The target is an HPt domain-containing protein from Fibrisoma, possibly just one domain of it. Its binding site spans several helices and combines hydrophobic side chains with polar and charged ones. The binder is a 70-residue, three-helix miniprotein.

Target sequence: MTPQNQDTQQLMTVTLQGLQGDVTTLAPQANDLIEQWNKVLGEGYDTRDDVADELYQLKRVLAEGRIAQIASSLHTLCKLTRRAADTADEDTAAQLRQLADTLDDASARIAQSR

Starting binder: SSSSSESSRKELAQLFMKLIKKYLKKAEEEDEEGREAAIIAIILIIQQFFSFLNGEDVEKMKEKVKKALE

This is the structural model for those sequences.
């Protein structure tokens, strides 16, 4: 019985279909999608639980609209992503470090935005 | 070391990075509503990134991400 894999692939399909369109039309679905993805991440390894918690925090911060908290959450995600890279194989680690660098840059750019 | 599944995961990660960079640019250029939508998209892309690093259906994911980039 692997309903988790089927549910995850369905969730992935719906998420990417939403991303294909105008992203502003994604906003009404966003809370539901983020919650479903957090359940997927929360079922995984220790690092995935921490990432899921921080993504939930970022979603909550977006509802409040506080720019400094958005930047802080992106920076925390950068650190969590680098920690995940430390335990991954070489090729996966390289991709995770690229993601972490992108998140760090995003954090800095958002923090400078007024 | 160099296998087709390793190459596919690397390609998928590059596609995710392209999507993230696309939405970061939108977040810098848009008003508050556009920025919020772009960051939501980035959250969803990161969730997928972590869910699929060791995932089984990398090829199906690559196809869907390529469509999202169009």
């Amino acid at each position: 019985m692997t309903p988790q894999n089927q549910d995850t692939q369905q969730l992935m399909t719906v998420t990417l279909q939403g991303l294909q369109g105008d992203v502003t039309t994604l906003a009404p679905q966003a809370n539901d999608l983020i919650e479903q993805w957090n359940k997927v991440l929360g079922e995984g390894y220790d690092t995935r639980d921490d990432v899921a918690d921080e993504l939930y925090q970022l979603k909550r911060v977006l509802a409040e609209g506080r720019i400094a908290q958005i930047a802080s959450s992106l920076h925390t995600l950068c650190k969590l992503t680098r920690r995940a890279a430390d335990t991954a194989d070489e090729d996966t680690a390289a991709q995770l470090r690229q993601l972490a660098d992108t998140l760090d840059d995003a954090s800095a750019r958002i923090a400078q935005s007024r | 070391s160099s296998s087709s599944s390793e190459s596919s995961r690397k390609e998928l990660a590059q596609l995710f990075m392209k999507l993230i960079k696309k939405y970061l640019k939108k977040a810098e250029e848009e008003d508050e509503e556009g920025r919020e939508a772009a960051i939501i998209a980035i959250i969803l892309i990161i969730q997928q990134f972590f869910s699929f690093l060791n995932g089984e259906d990398v090829e199906k994911m690559k196809e869907k991400v390529k469509k999202a980039l169009e």

All structures and outcomes here are computed predictions, and none comes from an experiment. Each mutant edits the binder and is compared with the working design, the best so far. Edits come in groups, so their individual effects can only be inferred.

## Mutant 1

What happens with leucine in place of Ile40 and Ala41, and tyrosine in place of Gln47 and Val65?

Result: Computed binding goes down, and the starting design stays. No reliable pose emerges to explain why. Gln47, on helix 2, lies against target Trp37, Leu41 and Leu55, where a rigid ring may not fit.

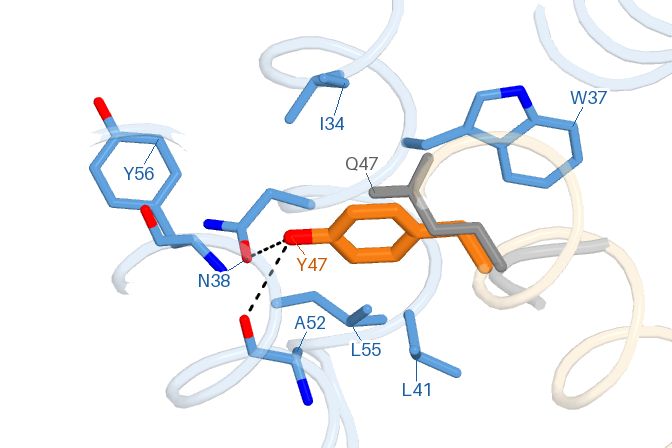
Tyrosine in place of Gln47 near target Trp37 and Leu55, with the old side chain gray, the new orange and target residues blue. In every panel, a dashed line is a polar contact in that particular model; the description keeps to bonds found in a majority of the models.

## Mutant 2

How does the binder fare with isoleucine in place of Met17, glutamate in place of Lys25, arginine in place of Glu36 and methionine in place of Gln47?

Result: The modelled interaction gets stronger, making this the working design. Met47 gives up glutamine's hydrogen bonds but nestles among target Ile34, Trp37, Leu41 and Leu55, which plausibly suit a flexible, nonpolar chain. Arg36 adds a hydrogen bond to the backbone of target Leu62.

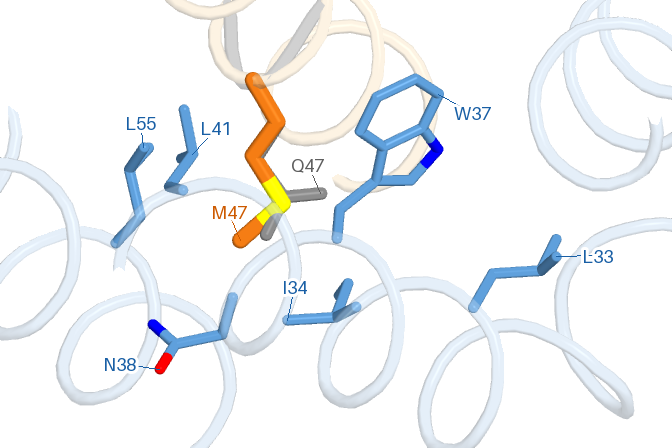
Methionine in place of Gln47, with target Ile34, Trp37, Leu41 and Leu55.

## Mutant 3

What follows from glutamate in place of Lys26 and Lys64, alanine in place of Gln48 and glycine in place of Ser51?

Result: Computed binding goes up, and the edits are kept. On helix 3, Glu64 touches target Leu16 and hydrogen-bonds to target Gln20, where lysine had no lasting contact. Ala48 and Gly51 reduce contact with target Trp37, perhaps easing crowding.

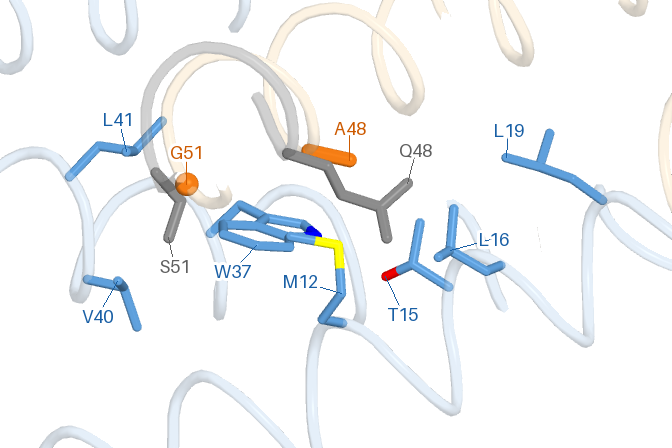
Alanine in place of Gln48 and glycine in place of Ser51, near target Met12 and Trp37.

## Mutant 4

What about phenylalanine in place of Arg36, tryptophan in place of Ile43, and tyrosine in place of Ile46 and Met47?

Result: These edits are predicted to destabilize the complex severely and are dropped. The pose is uncertain. Binder residues 43, 46 and 47 already meet around target Leu55, so rings probably overfill that space.

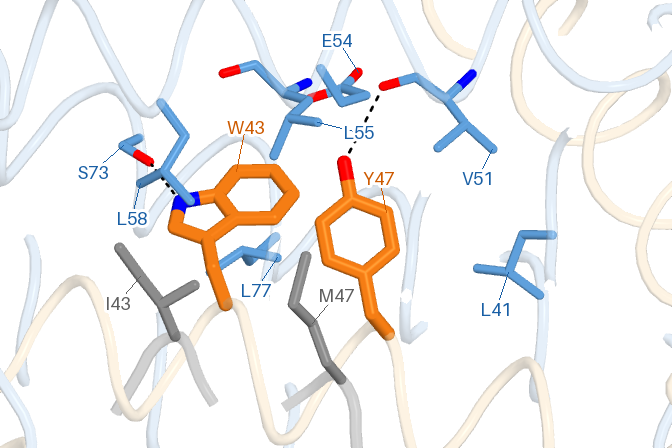
Tryptophan in place of Ile43 and tyrosine in place of Met47, near target Leu41, Leu55 and Leu58.

## Mutant 5

What comes of phenylalanine in place of Arg36 and Ala48, tyrosine in place of Ala37 and histidine in place of Glu64?

Result: Computed binding goes down sharply, leaving the working design unchanged. The binder cannot be placed reliably. Its two alanines sit against target Val23 and Met12, possibly with little room to grow.

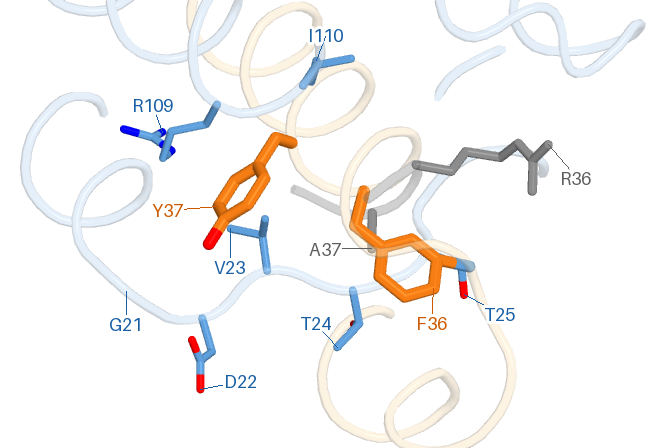
Phenylalanine in place of Arg36 and tyrosine in place of Ala37, with target Val23 and Thr24.

## Mutant 6

How does the complex respond to glutamate in place of Leu24, tyrosine in place of Ile43, and serine in place of Glu64 and Ala68?

Result: The modelled interaction gets much weaker, and the mutant is discarded. No dependable structure results. A ring at binder position 43 may again crowd target Leu55 and Leu58, while Glu24 brings charge to a spot that touched target Ala106 and Ile110.

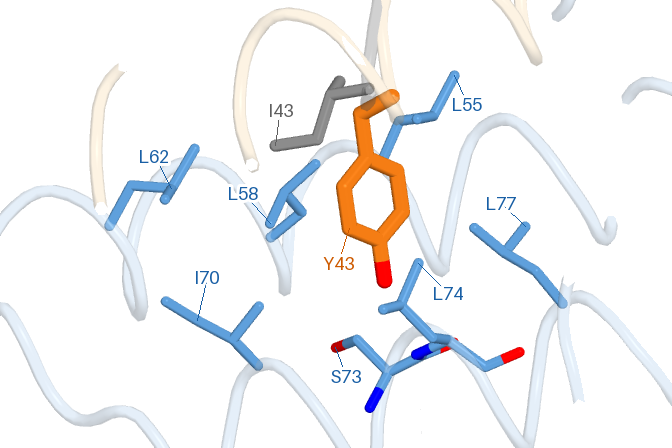
Tyrosine in place of Ile43, with target Leu55, Leu58 and Leu62.

## Mutant 7

What is the effect of aspartate in place of Glu28 and tyrosine in place of Ala68?

Result: Computed binding goes far down, so neither edit stays. Asp28 retains the salt bridge to target Arg109 but loses the packing against it. Tyr68 meets the same target residues as alanine, yet binder Phe16 and Met61 leave target Leu16, suggesting that the ring shifts the fit.

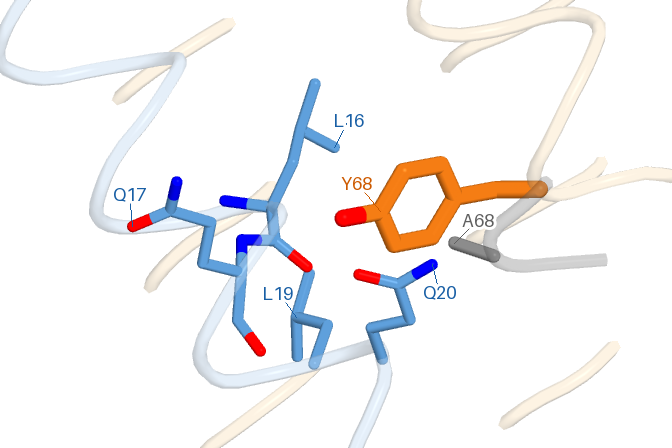
Tyrosine in place of Ala68, with target Leu16, Leu19 and Gln20.

## Mutant 8

What happens with lysine in place of Glu6 and Glu25, glutamate in place of Lys21 and leucine in place of Ile40?

Result: The set is predicted to stabilize the complex and joins the working design. On helix 1, Lys6 turns a like-charge pairing with target Asp91 into a salt bridge. Leu40 rests on target Ala30 and Leu62, which isoleucine only grazed. Its presence in mutant 1 shows that a losing group can contain an acceptable edit.

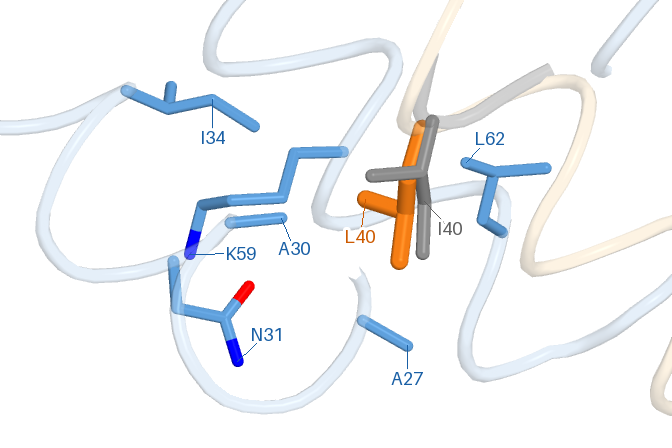
Leucine in place of Ile40, with target Ala30, Ile34 and Leu62.

## Mutant 9

What about alanine in place of Leu24 and lysine in place of Glu64?

Result: The modelled interaction gets weaker, and both edits are dropped. Ala24 still touches target Ala106 but cannot reach Arg109 or Ile110. Lys64 keeps the backbone hydrogen bond with target Gln20 but loses the one glutamate's side chain made.

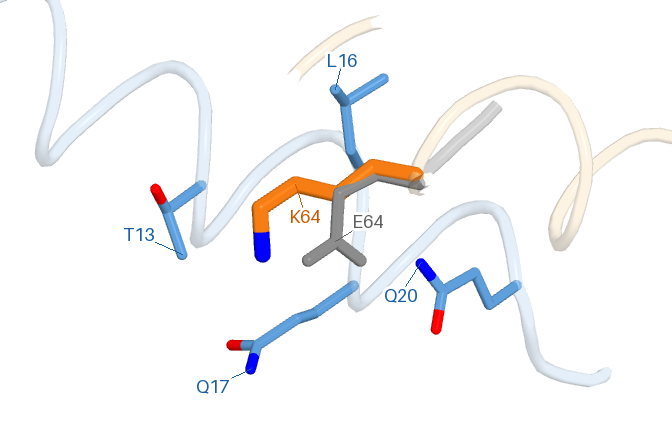
Lysine in place of Glu64, with target Leu16 and Gln20.

## Mutant 10

How does the binder fare with isoleucine in place of Ala27, alanine in place of Glu28, leucine in place of Phe52 and phenylalanine in place of Asp57?

Result: A large destabilization of the complex is predicted, so the working design stands. Ala28 forfeits the salt bridge to target Arg109, and Phe57, in a loop, cannot hydrogen-bond to target Gln9. New packing between Ile27 and target Ile110 apparently does not compensate.

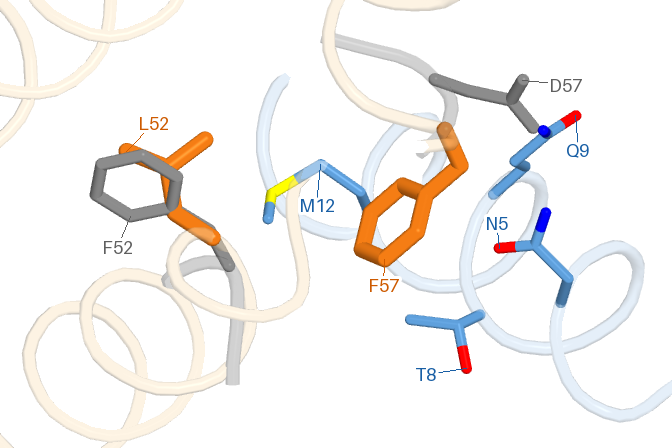
Phenylalanine in place of Asp57 and leucine in place of Phe52 near target Gln9 and Met12, with the old binder overlaid on the new pose.

## Mutant 11

What follows from valine in place of Ile17, aspartate in place of Ala38, methionine in place of Ile46 and glutamine in place of Met47?

Result: Computed binding goes down steeply, and nothing is kept. The pose is unreliable. Asp38 may put charge beside hydrophobic target Val23. Gln47 was accommodated in the starting design, so it is unlikely to be the whole explanation.

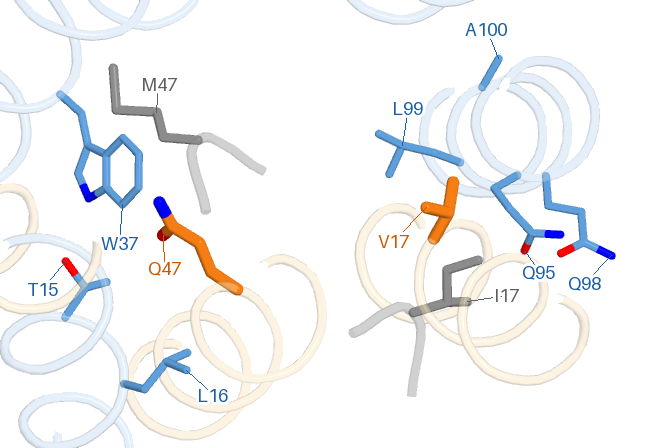
Glutamine in place of Met47 and valine in place of Ile17, overlaid on the earlier pose near target Trp37 and Gln98.

## Mutant 12

What comes of serine in place of Ala41, arginine in place of Ile45, tyrosine in place of Phe49 and alanine in place of Asp57?

Result: The modelled interaction gets far weaker, and the mutant is set aside. Its placement is unresolved. Ile45 covered target Leu19, and Phe49 covered target Leu96 and Leu99, so burying a charge or hydroxyl there is probably costly.

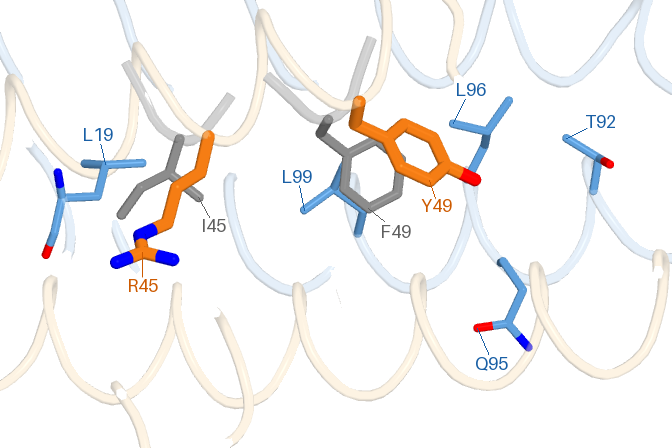
Tyrosine in place of Phe49 and arginine in place of Ile45, with target Leu19, Leu96 and Leu99.

## Mutant 13

What is the effect of lysine in place of Ile20, glutamine in place of Arg35, aspartate in place of Ala37 and proline in place of Glu64?

Result: Computed binding goes down markedly, and the edits are rejected. Pro64 loses the hydrogen bonds to target Gln20 and may distort helix 3. Lys20 gains a salt bridge to target Asp105 but approaches the like charge of target Arg109.

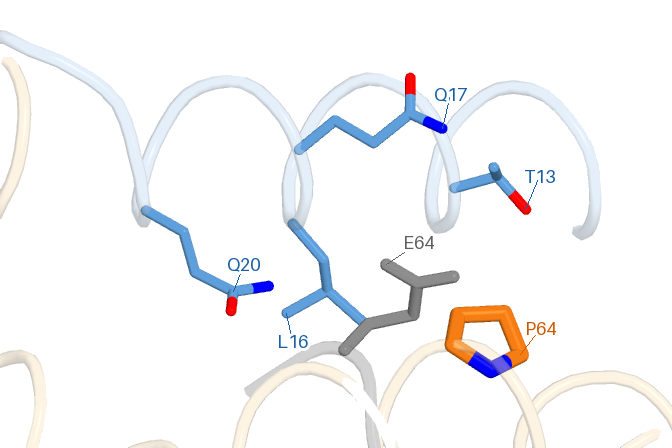
Proline in place of Glu64, with target Thr13, Leu16 and Gln20.

## Mutant 14

What about glutamate in place of Ala13, leucine in place of Gln14, alanine in place of Glu28 and aspartate in place of Glu56?

Result: The group is predicted to destabilize the complex greatly and is dropped. Leu14 cannot hydrogen-bond to target Gln98, and Ala28 again abandons target Arg109. These losses seem to outweigh Asp56's new hydrogen bond to target Gln9.

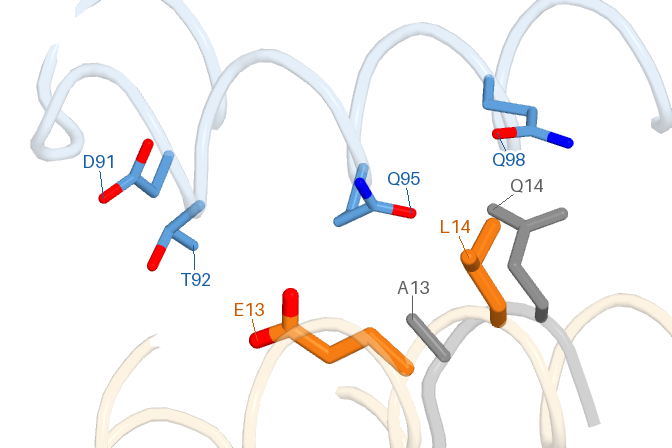
Glutamate in place of Ala13 and leucine in place of Gln14, with target Gln95 and Gln98.

## Mutant 15

What happens with glutamate in place of Ser5 and valine in place of Leu24?

Result: Computed binding goes up, and this becomes the working design. Binder position 5 makes no lasting contact either way. Val24 keeps target Ala106 and Arg109 but releases Ile110, so the contacts do not explain the gain.

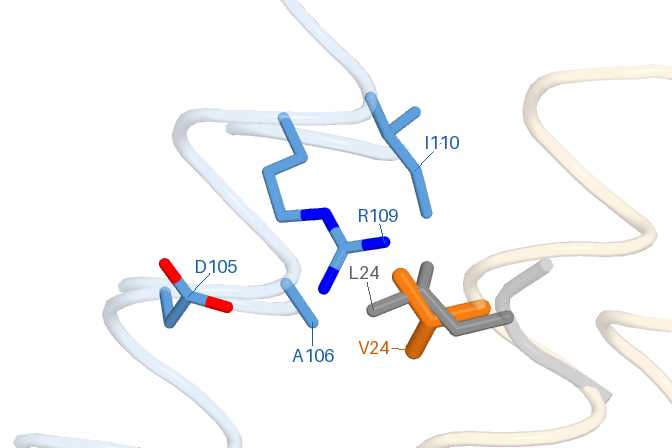
Valine in place of Leu24, with target Ala106, Arg109 and Ile110.

## Mutant 16

How does the complex respond to valine in place of Tyr23, lysine in place of Ile39, isoleucine in place of Met47 and phenylalanine in place of Asn54?

Result: The modelled interaction gets much weaker, so the working design is retained. No trustworthy pose appears. Lys39 may bury a charge among target Leu58, Leu62 and Ile70, and branched Ile47 may fit less readily than methionine.

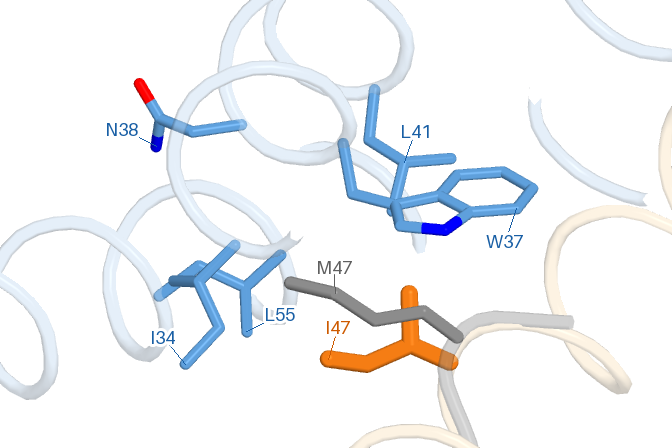
Isoleucine in place of Met47, with target Ile34, Trp37, Leu41 and Leu55.

## The final design

The best design is mutant 15, which also carries the edits of mutants 2, 3 and 8, with position 25 back at lysine. Its modelled interaction is far stronger than the starting design's, and its interface is predicted with confidence.

Final binder: SSSSEKSSRKELAQLFIKLIEKYVKEAEEEDEEGRRAAILAIILIIMAFFGFLNGEDVEKMKEEVKKALE

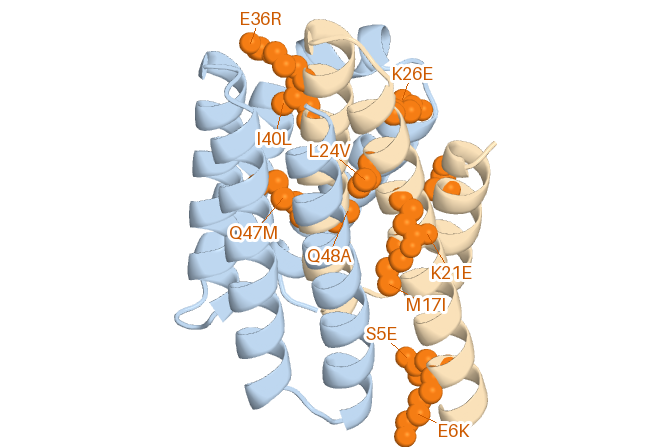
The final complex, target pale blue and binder pale orange, with side chains that differ from the start as orange spheres.

## What the target wants

The predictions favor a hydrophobic binder helix 2: aliphatic chains at 39, 40 and 43 to 46, flexible methionine at 47, and phenylalanine at 49 and 50. Small residues appear to suit binder positions 37, 48 and 68, and a medium nonpolar one, valine, suits 24.

Around this core, they favor polar partners: binder Lys6 for target Asp91, Gln14 for target Gln98, Glu28 for target Arg109, Arg36 for the backbone of target Leu62, and Glu64 for target Gln20.

Although no edit was tried alone, the predictions argue against rings at binder positions 43 and 47, charges at 39 and 45, and giving up Glu28 or Glu64.